Engineer: The target is a zinc finger CGNR domain-containing protein from Streptomyces fagopyri.

Target sequence: MLGFLNTRANAAGDPEVFASPDGFADWARGENLPTAGTVVTESDAVAARELRDALVTVLLAHADDRTLSDEEVADAEARLVQASVRYPLISLISTRGARLTGASTGTPGILGTVVAAVTQLALHDDWARLKACCNPPCHTAFVDRTRNRAARYCSPACNSQVSMRALRERRRNPPA

Starting minibinder: MYTEEELRQMARIIARLLFRTNPNGRVIGVIPDDDDKSDDEQDEEMIDWLAEILRSVQNGESQ

Modelled complex:
């Protein structure tokens, strides 16, 4: 079962999990998230992909992805603000503390559960350690636990792939 | 205050929800070198780290 941040098609052969309404519904069911008996639509699958992609963009920014423009980051952040309106959260306050969870059922509840989980992590200063791999065919979400907080790739294999791609590009298009 | 076991259970739920990968379903961490650790030990360290974040947020701490 792939986590929400890793549902994009990639070069490892994983298909786009949210390619269809059925794919999104199957994913939510596998995560024990309530579909609440509602019909899942193509617009629900689009919404899931848009939320996932906005989050991955933020995680790439944490990894200092060199291909990412300031505009792309700002667009992703704006989409996350809109997601907070579309997928409302509730706080569950008790004598023991507070938790966040999705407020709704169906797709807004499913995506709200994702937003709640991310929000709890984003409230911590170590939020910047949650990254996406800067190898474009990969983009796997990972946690940078290195002391210098400078990891850009999820694995040595992805680091090697980027280095080899850069070497081939220099040979074809030498720096001016 | 949630107990440490409750925080770890929340961390496992978050790890599954957000970060699990193929082929082995791991939460991927780039940890400074510990070739002696098994995959299971590394996965538990990742869960410990996520639980620490959740505990820190619960207590109002900023790291």
């Amino acid at each position: 079962m792939l986590g929400f941040l890793n549902t994009r098609a990639n070069a490892a052969g994983d298909p786009e999990v949210f390619a269809s309404p059925d794919g999104f519904a199957d994913w939510a069911r596998g995560e024990n998230l309530p579909t609440a008996g509602t019909v899942v639509t193509e617009s629900d699958a689009v919404a899931a992909r848009e939320l996932r992609d906005a989050l991955v963009t933020v995680l790439l920014a944490h990894a200092d992805d060199r291909t990412l423009s300031d505009e792309e980051v700002a667009d992703a952040e704006a989409r996350l603000v809109q997601a907070s309106v579309r997928y409302p959260l509730i706080s569950l306050i008790s004598t023991r503390g507070a938790r966040l969870t999705g407020a709704s059922t169906g797709t807004p509840g499913i995506l709200g559960t994702v937003v709640a989980a991310v929000t709890q992590l984003a409230l911590h200063d170590d939020w910047a350690r949650l990254k996406a791999c800067c190898n474009p065919p990969c983009h796997t979400a990972f946690v940078d636990r290195t002391r210098n907080r400078a990891a850009r790739y999820c694995s040595p294999a992805c680091n090697s792939q980027v280095s080899m791609r850069a070497l081939r590009e220099r040979r074809r298009n030498p720096p001016a | 205050m949630y107990t440490e076991e409750e925080l770890r259970q929340m961390a496992r739920i978050i790890a599954r929800l957000l970060f699990r990968t193929n082929p082995n379903g791991r939460v991927i961490g780039v940890i400074p070198d510990d070739d002696d650790k098994s995959d299971d030990e590394q996965d538990e360290e990742m869960i410990d780290w996520l639980a620490e974040i959740l505990r820190s947020v619960q207590n109002g701490e900023s790291q």

Analyst: All structures and outcomes here are computed rather than measured, with binding judged from the modelled interface.

Engineer: What does Met10 to Glu do in the binder's first helix?

Analyst: The predicted effect is positive. Methionine only rests against the target's Arg99, whereas glutamate forms a salt bridge with it, and that charge pairing probably explains the gain. This design becomes the parent.

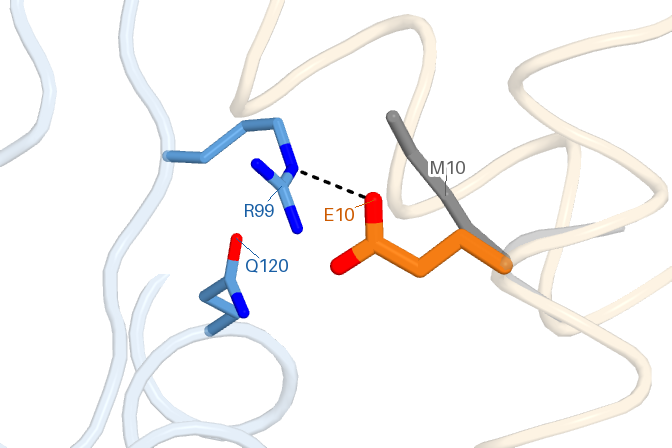
Met10 to Glu near target Arg99 and Gln120, with the old side chain gray, the new one orange and target residues blue. Each close-up shows one of several predicted models, with close polar atoms joined by dashes; the text follows the consensus of the predictions, so the two can differ.

Engineer: What about Glu10 to Gln, with Leu50 to Arg in the second helix?

Analyst: Predicted binding is much weaker, and no reliable complex emerges. Glutamine lacks the charge that pairs with target Arg99, while arginine puts a charge where leucine met the target's nonpolar Leu121. Either could be responsible, and the parent stays.

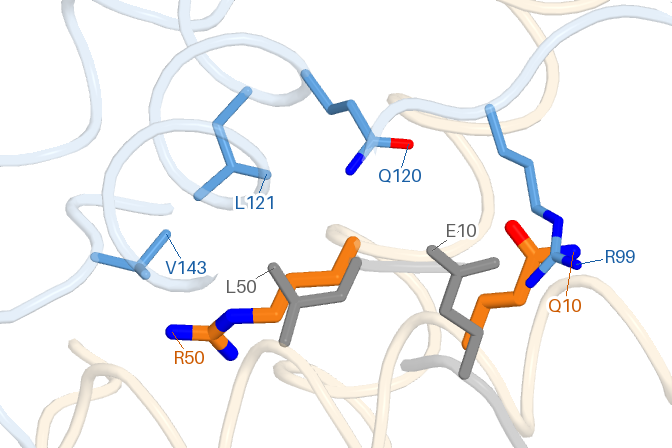
Leu50 to Arg and Glu10 to Gln, with target Arg99, Gln120, Leu121 and Val143.

Engineer: And Tyr2 to Glu plus Phe19 to Gly, both in loops?

Analyst: The calculation strongly disfavors them and cannot place the binder with confidence. In the parent, Tyr2 lies against target Arg96, Gly97 and Arg99, and Phe19 against Leu5, Leu130 and Ala141. Losing either ring could cost substantial packing.

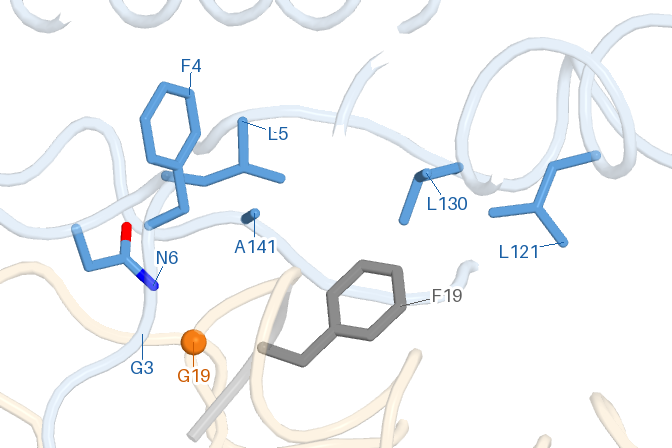
Phe19 to Gly among target Leu5, Asn6, Leu121, Leu130 and Ala141.

Engineer: How does Thr21 to Arg fare in the loop after the first helix?

Analyst: It is predicted to be tolerated, without gain. Threonine grazes target Leu2, Asn6 and Thr140. Arginine sits more firmly on Thr140, but that seems to add little, so it is not carried forward.

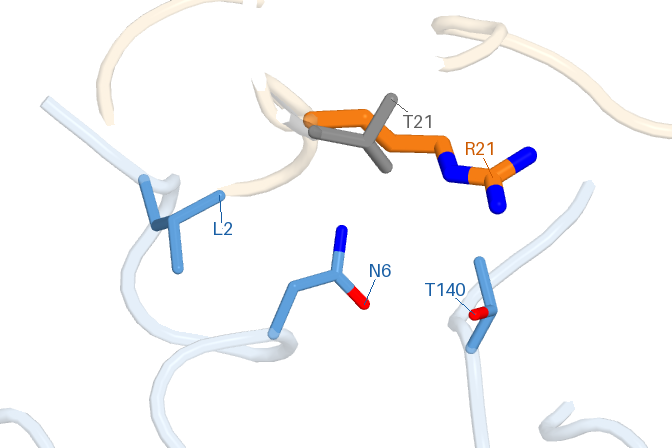
Thr21 to Arg beside target Leu2, Asn6 and Thr140.

Engineer: Suppose the step is Gly29 to Leu with Trp49 to Glu?

Analyst: That is expected to hurt badly, and the binding mode becomes uncertain. Gly29, in a loop, brushes target Val143, where leucine may not fit. Trp49, in the second helix, covers target Asp126 and Val143, so glutamate would lose surface and could repel the aspartate. Neither edit is kept.

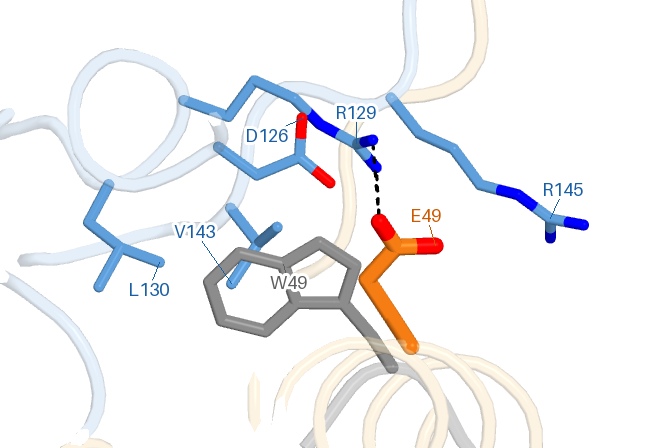
Trp49 to Glu near target Asp126, Arg129, Leu130, Val143 and Arg145.

Engineer: What happens with Glu6 to Gln in the first helix and Phe19 to Met?

Analyst: The predicted effect is negative, so the parent stands. Glutamine gives up the salt bridge to target Arg96. Methionine keeps the backbone hydrogen bond to target Asn6 and the contacts with Leu130 and Ala141, but trades Leu5 for Phe142 and Val143. The cost could come from either edit.

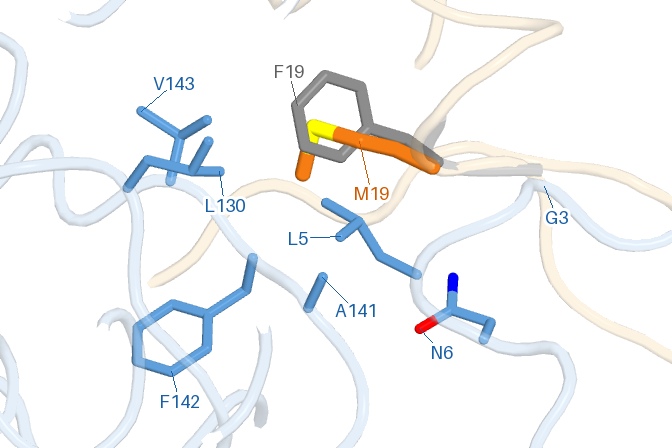
Phe19 to Met with target Leu5, Asn6, Leu130, Ala141, Phe142 and Val143.

Engineer: And Phe19 to His alone?

Analyst: It is predicted to be severely damaging, leaving no trustworthy bound arrangement. Histidine is aromatic too, but smaller and more polar. Since methionine still docks, the patch around target Leu130 and Ala141 seems to need nonpolar bulk more than a ring.

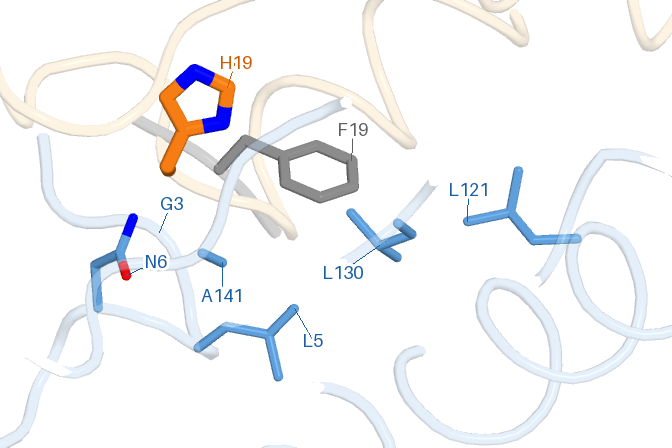
Phe19 to His among target Leu5, Asn6, Leu121, Leu130 and Ala141.

Engineer: What about Asp33 to Tyr in a loop, with Val57 to Asn in the second helix?

Analyst: Predicted binding is about the same, and the parent remains. Both residues at 33 only skim target Pro156. Valine leans on target Gln120, Leu123 and His124, while asparagine hydrogen-bonds to the Gln120 backbone, perhaps offsetting the lost packing.

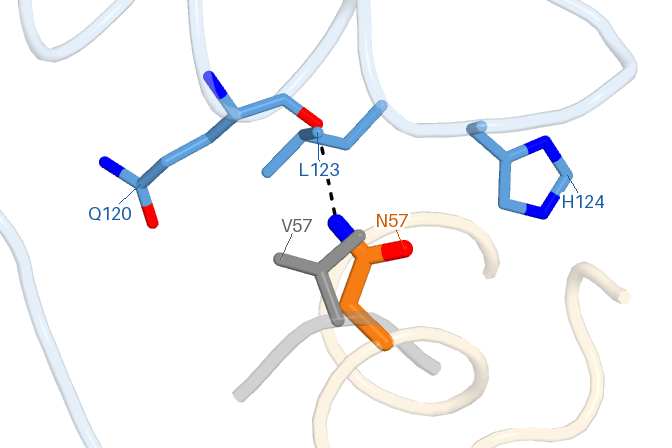
Val57 to Asn beside target Gln120, Leu123 and His124.

Engineer: How does Thr21 to Met compare?

Analyst: The predicted effect is neutral, so threonine stays. Like arginine, methionine turns a glancing contact with target Thr140 into a fuller one. The position appears indifferent to these quite different side chains.

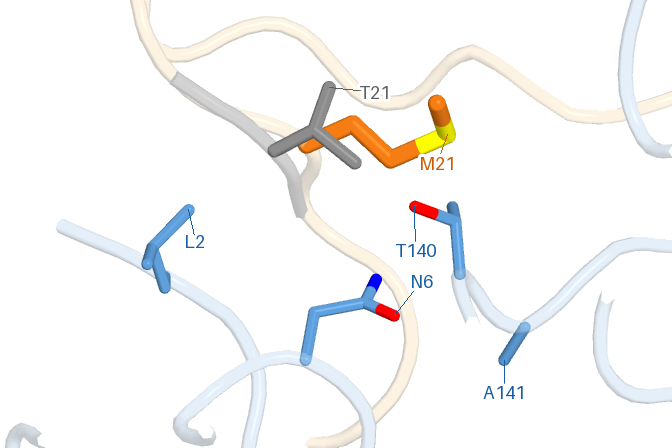
Thr21 to Met near target Leu2, Asn6, Thr140 and Ala141.

Engineer: What of Leu18 to Tyr and Glu45 to Leu, one in each helix?

Analyst: They are heavily disfavored by the calculation, which finds no dependable docking. Leu18 nestles against target Leu5 and Val118 and shares a backbone hydrogen bond with Leu5, so tyrosine may be too bulky. Glu45 only grazes target Arg145, though its share of the loss is unknown.

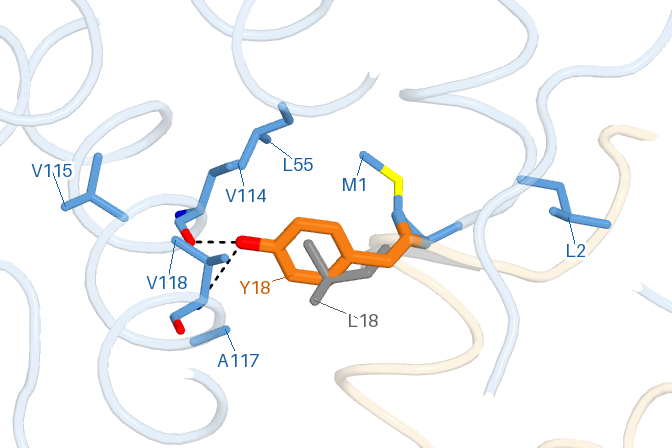
Leu18 to Tyr with target Met1, Leu2, Val114, Ala117 and Val118.

Engineer: And Leu50 to Ile with Leu54 to Glu, along the second helix?

Analyst: The pair is expected to hurt and is dropped. Isoleucine still meets target Leu121, but glutamate loses leucine's contact with Gln120, and binder Val57 slips off Gln120 and Leu123. This end of the helix may be loosening, though neither edit is isolated.

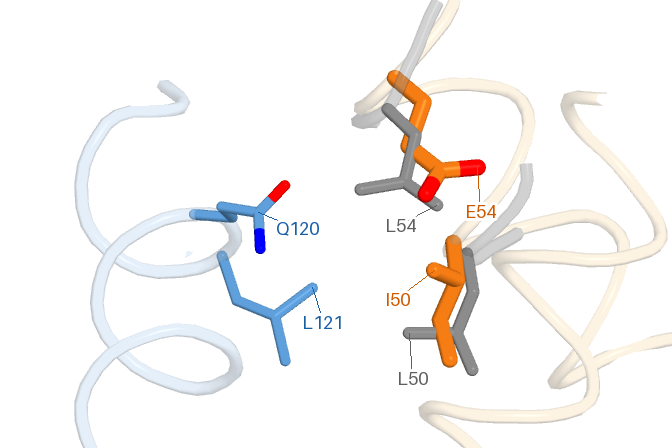
Leu50 to Ile and Leu54 to Glu beside target Gln120 and Leu121.

Engineer: What does Met1 to Gln do at the binder's tip?

Analyst: Predicted binding is essentially unchanged, as is the parent. Both residues bond to target Arg96 backbone to backbone, which presumably makes the side chain unimportant.

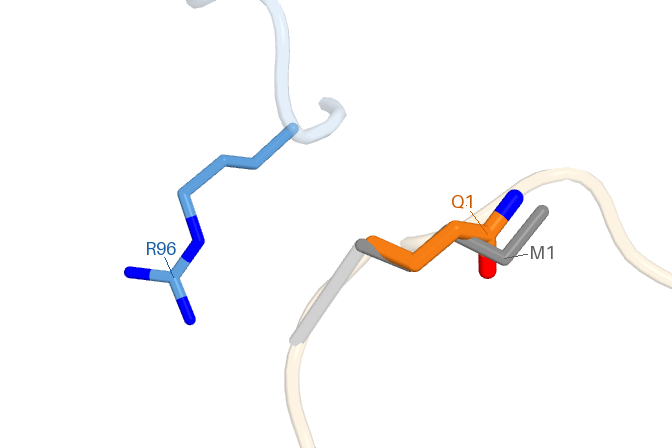
Met1 to Gln next to target Arg96.

Engineer: How about Glu10 to Leu with Leu50 to Tyr?

Analyst: The predicted effect is strongly negative. Leucine touches target Arg99 without a salt bridge. Tyrosine still reaches target Leu121, but binder Val57 loses Gln120 and His124, suggesting the larger ring shifts the helix. Both edits may contribute, and neither is kept.

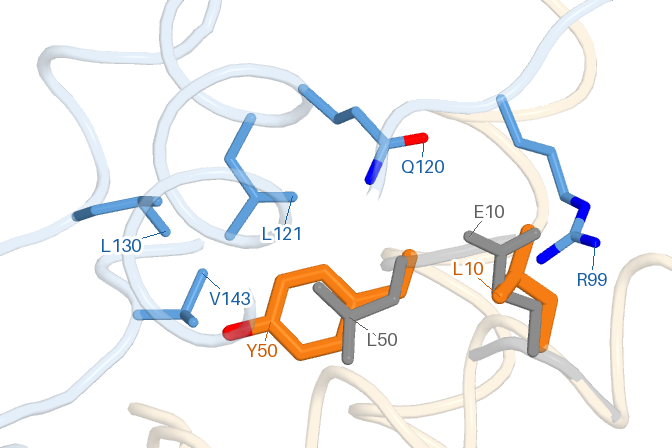
Leu50 to Tyr and Glu10 to Leu, with target Arg99, Gln120, Leu121 and Leu130.

Engineer: And Arg20 to Tyr in the loop, together with Trp49 to Lys?

Analyst: Predicted binding is far weaker, so the parent holds. Tyrosine keeps the backbone bond to target Gly3 but loses the contact with Met1. Lysine gains a salt bridge to target Asp126, yet leaves Val143 and approaches the like-charged Arg129. The new bridge apparently cannot repay the combined losses.

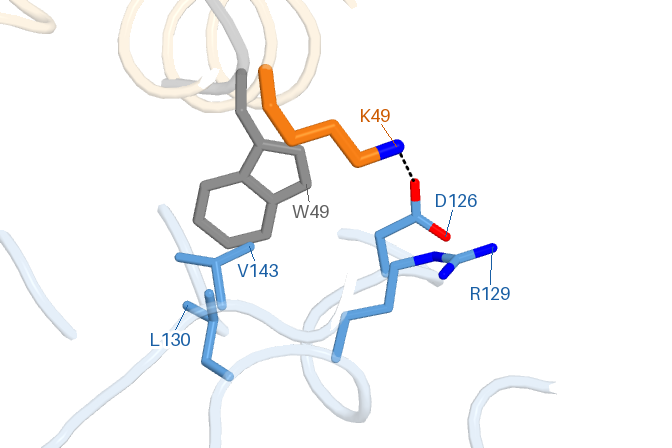
Trp49 to Lys near target Asp126, Arg129, Leu130 and Val143.

Engineer: What about Glu44 to Arg and Ser56 to Ala in the second helix?

Analyst: The calculation favors them, making this the new parent. Their own contacts don't explain it: position 44 has no lasting contact either way, and 56 only skims target His124. Elsewhere, binder Arg20 gains a salt bridge to target Asp14, and Phe19 shifts from Leu5 toward Val143. Alanine might stabilize the helix, but that is conjecture.

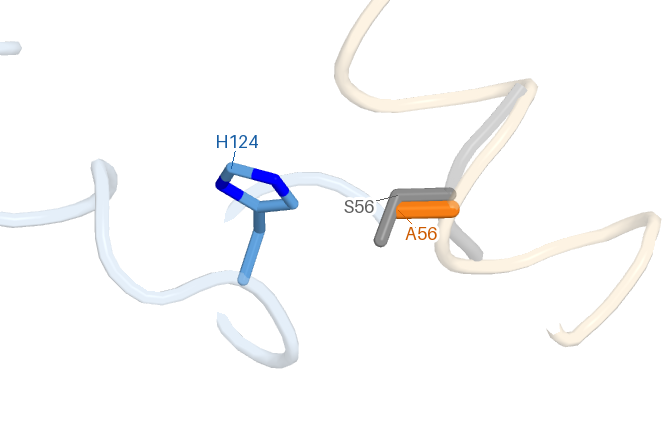
Ser56 to Ala beside target His124.

Engineer: And Ile31 to Gln with Pro32 to Ser, in the loop before that helix?

Analyst: They are predicted to be advantageous and are carried forward. Glutamine keeps the contact with target Phe142 and the backbone bonds to Val143 and Arg145, while losing Cys154 and the bond to Thr146. Serine, like proline, makes only slight contact. These changes don't account for the gain, though a more flexible loop might settle better.

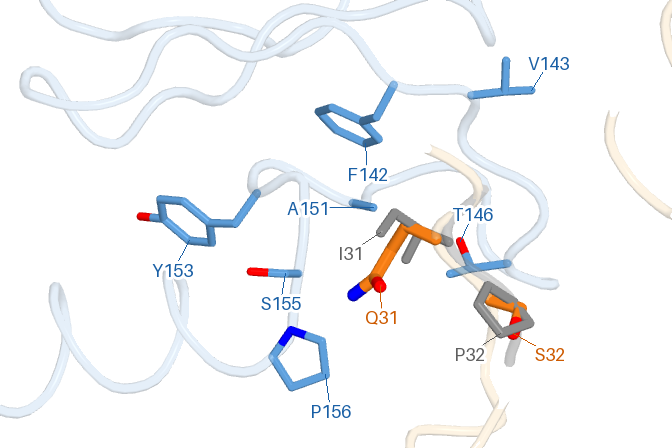
Ile31 to Gln and Pro32 to Ser, with target Phe142, Val143, Thr146 and Pro156.

Engineer: Which design is best overall?

Analyst: That one, with a confidently modelled interface and much stronger predicted binding than the start. It carries Met10 to Glu, Ile31 to Gln, Pro32 to Ser, Glu44 to Arg and Ser56 to Ala.

Final minibinder: MYTEEELRQEARIIARLLFRTNPNGRVIGVQSDDDDKSDDEQDREMIDWLAEILRAVQNGESQ

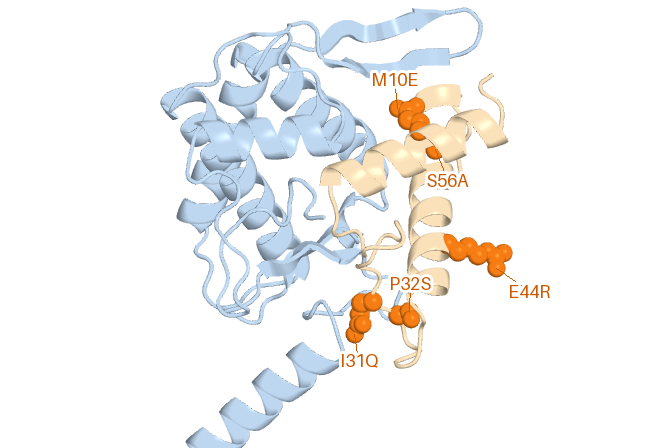
The whole final complex, with the target pale blue, the binder pale orange and side chains that differ from the start as orange spheres.

Engineer: So what does this target want from a binder?

Analyst: The predictions favor acidic residues at binder positions 6 and 10, facing target Arg96 and Arg99, with the clearest evidence at 10. They favor a nonpolar core: binder Leu17 on target Trp27 and Val114, Leu18 on Leu5 and Val118, and Phe19 on Leu130 and Ala141. Binder positions 29 and 31 pair with the target backbone around Val143. In the second helix, Trp49 covers target Val143, while Leu50 and Leu54 meet Leu121 and Gln120.

Binder positions 1 and 21 appear permissive. The predictions argue against a small or polar residue at 19. More tentatively, since those edits come in pairs, they argue against larger side chains at 18, 29 and 50, and charges at 49, 50 and 54.